Changing a nanobody's interface with DsbD

This site on the thiol:disulfide interchange protein DsbD poses a mixed chemical problem. Its loops and short stretches of helix present a tryptophan and several aliphatic side chains right beside lysines and exposed backbone, so a binder has to cover greasy surface while compensating polar groups for the water they lose. Structures and outcomes here were computed, not measured, with each effect judged from the predicted interface.

Target sequence: MGQTQAHLNFTQIKNVDELNSALAEAKGKAVMLDLYADWCVACKEFEKYTFSDPQVQSALKETVLLQANVTANNAQDKALLKQLNVLGLPTILFFNQQGQEQPEQRVTGFMDAAAFSAHLRNRQP

Starting nanobody: EVQLVESGGGLVQPGGSLTLSCAASGSISSYIFVAWYRQAPGKKRELVAGIDRLDDKYYMDSVKGRFTISRDNAKNSVYLQMNSLRAEDTAVYYCAALSESNILNMYWGQGTLVTVSS

Folding the sequences together gives this model.
């Protein structure tokens, strides 16, 4: 990364097939999937207060960052949420270096930068 | 569990204006997202404009500057002011509300037809 900015750069995915393709391409690295919507106040708080934090960004340096924007809440979005068993936002999913989801590592609801940094340190690689 | 009833649709000439209203049977302020969607024949339903519980507003790009969403919590109502209407705005417009407890379960109104005749 050239310059450290207030924003993390997420690769967008639209459905489970795109998620699986991204996981296959990310073999050897951990993956984080952020489920986001414009109407999700706590999602915007994550971006403003947590994802902007340098310690969080440093902890995610070797992590592949994926995001699904479900603002439209249309059939495609609902199918993705249902397949991932996600009933609320924010929800963040973590996958290990073999592309396997670690469901116990999911984050539901807002976490501030200190709590999220600690969470990231406890991940399974 | 909210019931939503839309009104205000009709036939309008290009460049005209309409105001859509959505009356809710319960407290509209308790929903995390209240919005207008539209569906033209043969097309997918699409989000047009929405308002969250902090009164932040969302608009699809093609309606920015022309449509305005507003909410009146005392009347449990949501409005869509549509100005500078175009033929591509012809659709059935639906009011919808999303509760925080299960985002897979959106409540929908029955829809109101807007026709912009060329």
């Amino acid at each position: 990364m050239g310059q450290t900015q207030a924003h993390l750069n997420f690769t967008q995915i639209k459905n489970v097939d795109e998620l699986n393709s991204a996981l296959a391409e990310a073999k050897g690295k951990a993956v984080m999937l952020d489920l986001y919507a414009d109407w999700c106040v706590a999602c915007k708080e994550f971006e403003k207060y947590t994802f902007s934090d340098p310690q969080v960004q440093s902890a995610l340096k070797e992590t592949v960052l994926l995001q699904a924007n479900v603002t439209a809440n249309n059939a495609q979005d609902k199918a993705l949420l249902k397949q991932l068993n996600v009933l609320g936002l924010p929800t963040i999913l973590f996958f290990n270096q073999q592309g396997q989801e670690q469901p116990e590592q999911r984050v539901t609801g807002f976490m501030d930068a200190a709590a999220f940094s600690a969470h990231l340190r406890n991940r399974q690689p | 569990e909210v019931q939503l009833v839309e009104s205000g649709g009709g036939l309008v000439q290009p460049g005209g204006s309409l105001t859509l209203s959505c009356a809710a049977s319960g407290s509209i302020s308790s929903y995390i997202f209240v919005a207008w969607y539209r569906q033209a024949p043969g097309k997918k339903r699409e989000l047009v404009a929405g308002i969250d519980r902090l009164d932040d507003k969302y608009y699809m790009d093609s309606v920015k500057g022309r449509f305005t969403i507003s909410r009146d919590n005392a009347k449990n109502s949501v409005y869509l002011q549509m100005n500078s209407l175009r033929a591509e705005d012809t659709a059935v417009y639906y009011c919808a509300a999303l509760s925080e407890s299960n985002i897979l379960n959106m409540y929908w109104g029955q829809g109101t037809l807007v026709t912009v005749s060329s």

Numbering is sequential along each chain, not an antibody scheme. At the start, binder Ile32 and Phe33 (CDR1), Asp52 (CDR2), and Leu98 and Ile103 (CDR3) surrounded target Trp39. Each trial was made on the parent, meaning the best design up to that point.

Trial 1 was Asp56→Tyr + Leu98→Met. Asp56, in CDR2, had formed a salt bridge with target Lys44, and Leu98 had rested against target Trp39. The prediction placed the pair far below the parent. No reliable binding pose emerged. Losing the salt bridge may have mattered, but the two changes could not be separated.

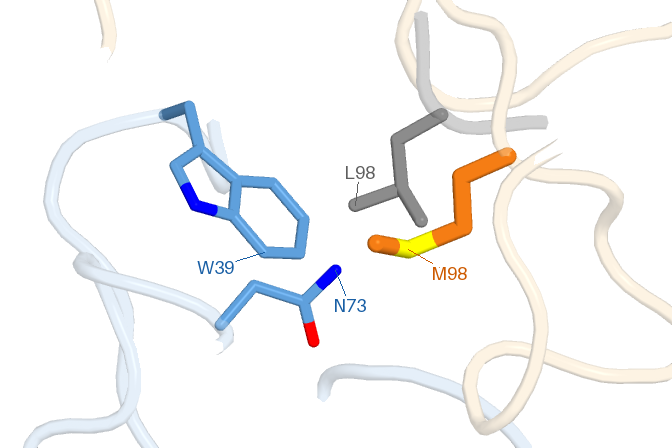
Leu98→Met, with the old side chain in gray, the new one in orange, and target Trp39 and Asn73 in blue. Dashes in these pictures mark polar contacts in a single prediction; a bond that most other predictions lack is treated as absent in the text.

Trial 2 was Ser101→Ala in CDR3, where the serine had only grazed target Leu87. Interaction with the target was predicted to be essentially unaffected, and the parent stayed. Alanine grazed the same residue, suggesting that the hydroxyl contributed little.

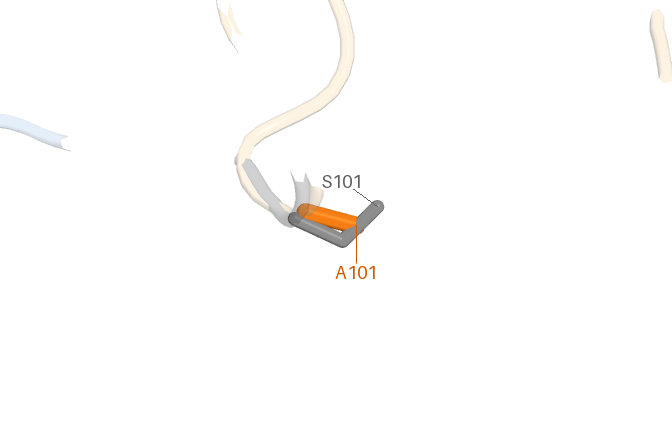
Ser101→Ala, with no target residue near enough to be drawn.

Trial 3 was Leu54→Ile in CDR2, where the leucine had leaned on target Val41. The computed verdict was an improved binder, which became the parent. Isoleucine met the same valine, so the contacts alone did not explain the gain. Its branching nearer the backbone may have suited that small hydrophobic patch.

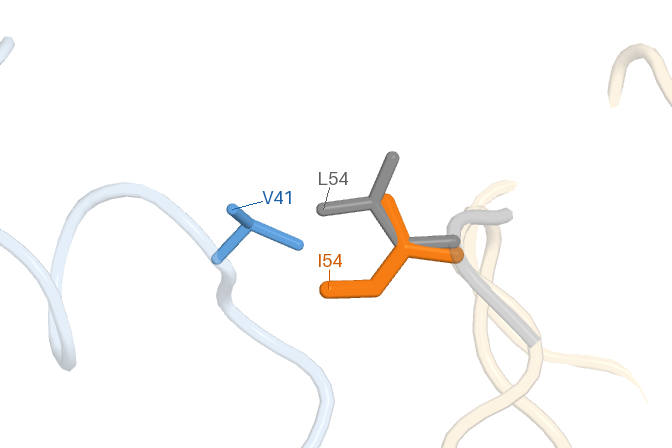
Leu54→Ile beside target Val41.

Trial 4 was Met106→Asp in CDR3, where the methionine had lain against target Asn73. The change weakened predicted binding and was dropped. Yet the aspartate hydrogen-bonded to Asn73 and made a salt bridge with target Lys78, while binder Leu98 also reached Asn73. Stripping water from a carboxylate is costly, and the new bonds may not have repaid it.

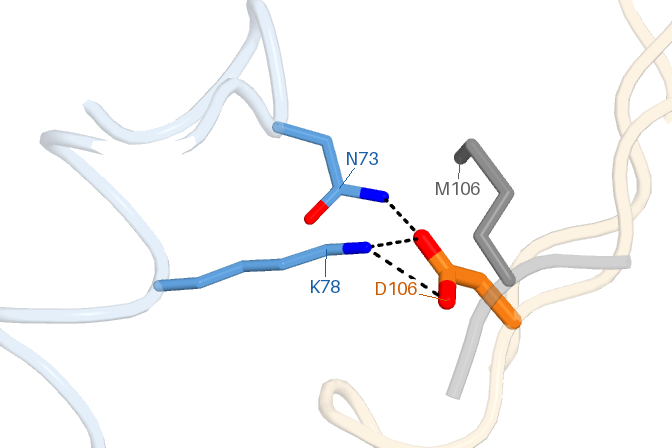
Met106→Asp with target Asn73 and Lys78.

Trial 5 was Phe33→Arg, replacing a ring that had packed against target Trp39. In this binder, the change sharply reduced modelled binding and was discarded. The variant could not be placed on the target with confidence. A flexible, charged side chain was probably a poor substitute for a nonpolar ring beside the indole.

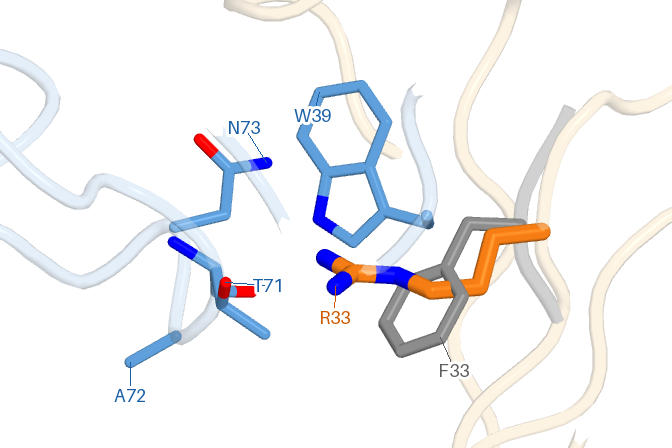
Phe33→Arg laid onto the parent's pose, with target Trp39, Thr71, Ala72 and Asn73.

Trial 6 was Asp52→Glu + Tyr58→Phe, both in CDR2. Asp52 had touched target Trp39 and paired with Lys44. Tyr58 had contacted target Asp38 and Trp39, hydrogen-bonding to the Asp38 backbone and to Lys44. The calculation put this variant far below the parent, with no dependable pose. Lengthening the acid or removing the hydroxyl could have upset the bonding around Lys44, but neither was tested alone.

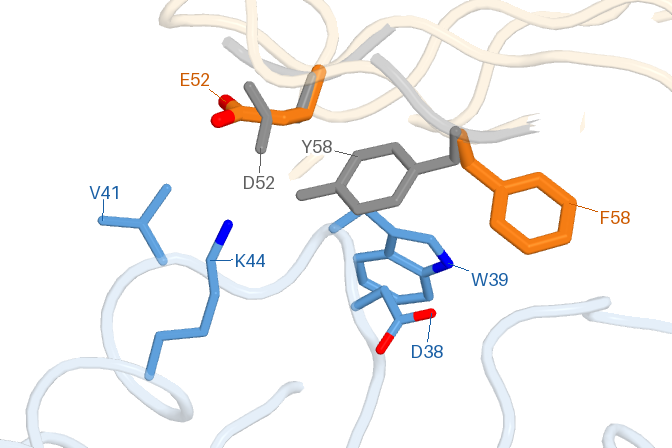
Asp52→Glu + Tyr58→Phe laid onto the parent's pose, with target Asp38, Trp39, Val41 and Lys44.

Trial 7 was Ile32→Asp + Tyr58→His. Ile32 had touched target Trp39, and Tyr58 had engaged target Asp38, Trp39 and Lys44. Interaction was predicted to be favoured, and both changes entered the parent. Asp32 had no consistent partner, and His58 kept only Trp39. Elsewhere, binder Asp52 and Arg53 reached target Val41 and binder Glu100 reached target Cys40, while binder Ile103 and Leu104 stopped packing against target Leu87. The nanobody may have settled toward Cys40 and Val41, though neither change can be credited alone.

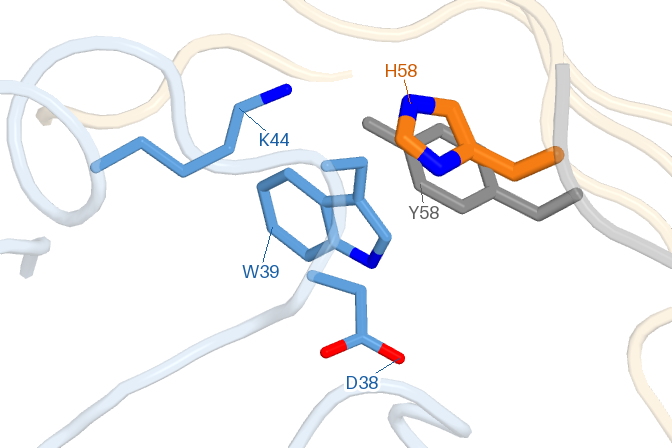
Tyr58→His with target Asp38, Trp39 and Lys44.

Trial 8 was Leu98→His, at a CDR3 position that had bordered target Trp39. The modelled verdict was an impaired binder, so leucine stayed. Histidine still touched Trp39, but the binder's framework Tyr37 lost its hydrogen bond to the backbone of target Ala72. A flat, polar ring may have seated the binder less well than an aliphatic side chain.

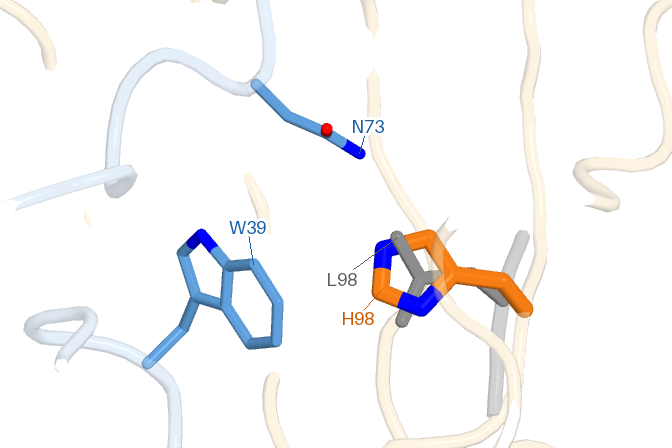
Leu98→His with target Trp39 and Asn73.

Trial 9 was Glu100→Phe in CDR3. The glutamate had contacted target Cys40, hydrogen-bonded to the Val41 backbone, and shared a main-chain hydrogen bond with target Leu89. The change greatly weakened predicted binding and was not kept. Phenylalanine traded all of that for contact with Trp39. Binder Asp52 lost its packing on Trp39 and Val41, and binder Tyr37 switched from the backbone of target Ala72 to that of Thr71. A carboxylate can accept a hydrogen bond from a backbone amide at the start of a helix, which was probably the role a phenyl ring could not fill.

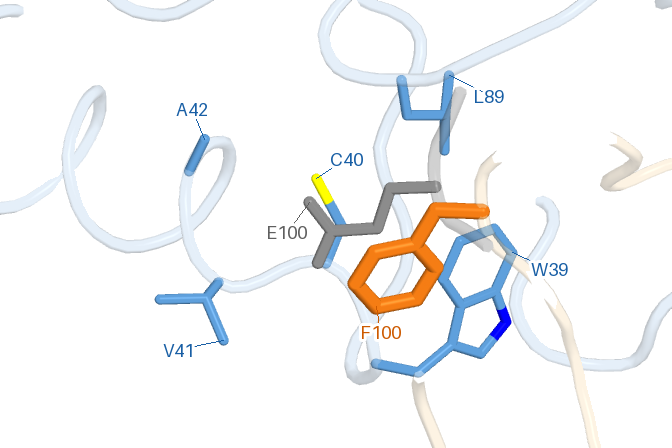
Glu100→Phe with target Trp39, Cys40, Val41, Ala42 and Leu89.

Trial 10 was Phe33→Trp, enlarging the ring that had sat against target Trp39. This reduced computed binding, and the parent stood. The new indole still met Trp39, but binder Asp52 and His58 no longer did, and binder Tyr37 again moved to target Thr71. Although His58 gained a hydrogen bond to target Lys44, the extra bulk seemed to crowd out its neighbours.

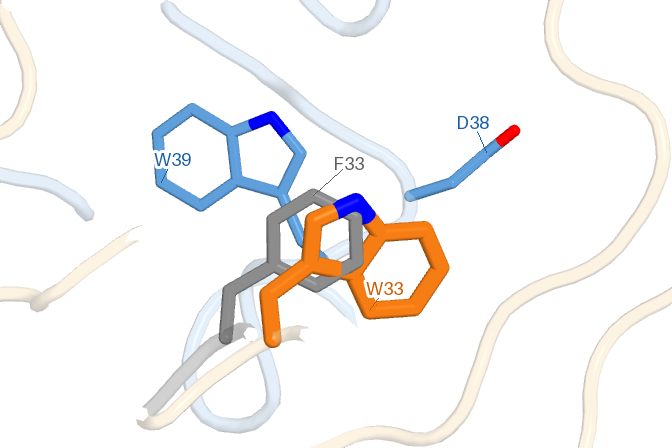
Phe33→Trp with target Asp38 and Trp39.

Trial 11 was Ser101→Gln, where the serine now brushed target Leu87 and Gly88. The prediction placed it about level with the parent, which was retained. Glutamine brushed the same residues, and added packing elsewhere, such as binder Leu47 against target Ala72, brought no clear benefit. As with alanine, the side chain appeared to lie at the margin of the interface.

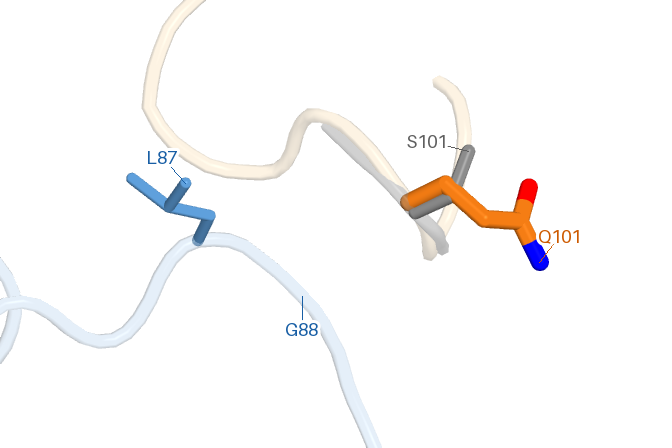
Ser101→Gln with target Leu87 and Gly88.

Trial 12 was Glu100→Tyr, replacing the residue that had engaged target Cys40, Val41 and Leu89. Interaction was predicted to be strongly disfavoured, and glutamate stayed. There was no trustworthy pose to inspect. Taken with the phenylalanine result, this suggested that a bulky ring could not stand in for the carboxylate, even with a hydroxyl attached.

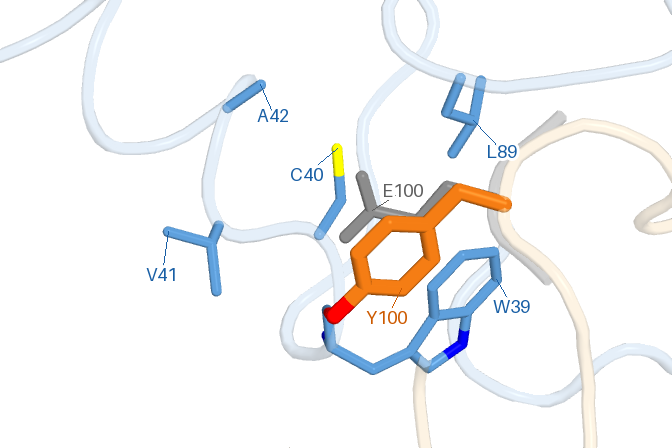
Glu100→Tyr with target Trp39, Cys40, Val41, Ala42 and Leu89.

Trial 13 was Phe33→Ile, swapping the ring beside target Trp39 for a branched aliphatic group. The computed verdict was a severely impaired binder, and it was set aside. Isoleucine still touched Trp39, but binder Asp52 lost that contact, binder Arg53 left target Val41, and binder Tyr37 shifted to target Thr71. Since tryptophan had cost less than arginine or isoleucine, the position probably needed an aromatic face, ideally of phenylalanine's size.

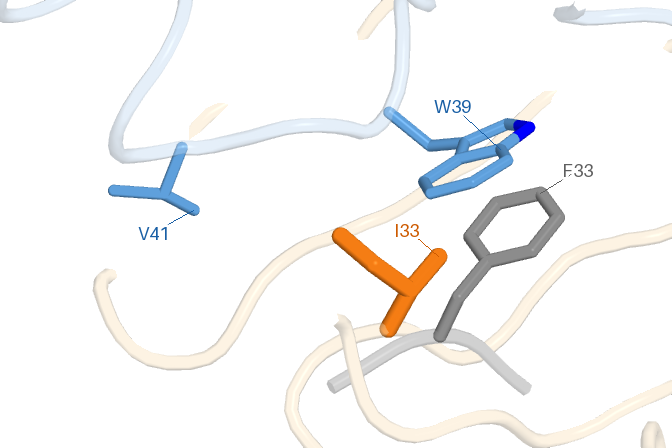
Phe33→Ile with target Trp39 and Val41.

Trial 14 was Met106→Pro, where the methionine by now only skimmed target Asn73. The change improved predicted binding and passed into the parent. Proline's contact was just as faint, so the contacts offered no explanation. It may have stiffened CDR3 in a useful shape, without the desolvation cost suspected for aspartate.

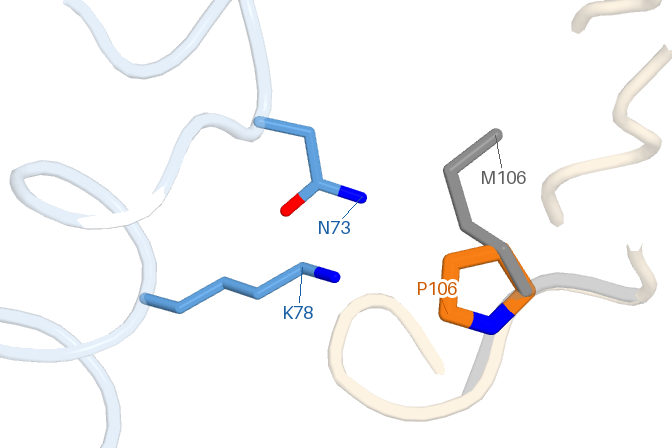
Met106→Pro with target Asn73 and Lys78.

Trial 15 was Ile103→Tyr. The isoleucine had nestled among target Trp39, Leu81 and Leu89, with its backbone hydrogen-bonded to target Asn73 and to the Leu87 backbone. The change boosted modelled binding and was carried forward. Tyrosine kept those interactions, added packing against target Val70 and Asn73, and hydrogen-bonded to the backbone of both, although binder Leu104 lost contact with Leu81. The ring probably filled the hydrophobic hollow while carrying its hydroxyl to backbone groups beyond isoleucine's reach.

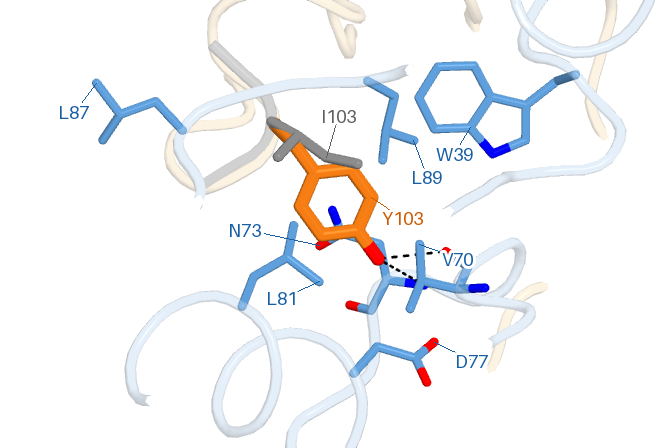
Ile103→Tyr with target Trp39, Val70, Asn73, Asp77, Leu81, Leu87 and Leu89.

The best design overall carried Ile32→Asp + Leu54→Ile + Tyr58→His + Ile103→Tyr + Met106→Pro. It was predicted to bind far better than the starting nanobody, with a confidently modelled interface in which binder Asp32 now also touched target Trp39.

Final nanobody: EVQLVESGGGLVQPGGSLTLSCAASGSISSYDFVAWYRQAPGKKRELVAGIDRIDDKHYMDSVKGRFTISRDNAKNSVYLQMNSLRAEDTAVYYCAALSESNYLNPYWGQGTLVTVSS

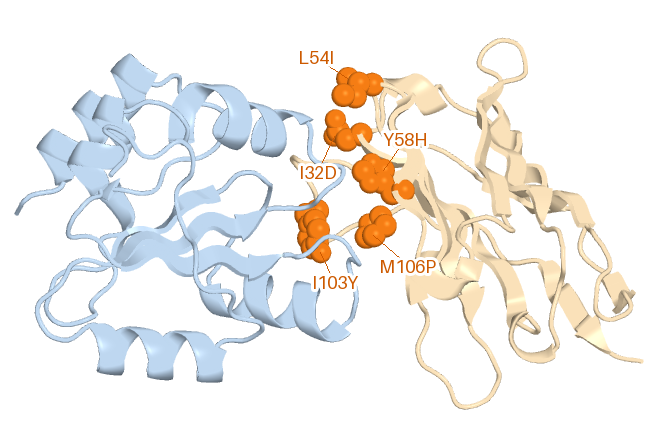
The whole final complex, with the target in pale blue, the binder in pale orange, and side chains that differ from the start as orange spheres.

For this target, the predictions favoured a close-fitting collar around its Trp39, with phenylalanine at binder position 33, leucine at 98, and a tyrosine at 103 that combined packing with hydrogen bonds to the target backbone. They also favoured glutamate at binder position 100 against target Cys40 and Val41, isoleucine at binder position 54, and proline at 106. Binder Asp32 and His58 were supported only as a pair. Binder Asp52 and Asp56 kept their salt bridges with target Lys44 and looked worth preserving, although neither was changed alone. Position 101 tolerated both alanine and glutamine.

The predictions went against rings at binder position 100, a larger, charged or aliphatic residue at 33, histidine at 98, and aspartate at 106, even though that aspartate made a new salt bridge.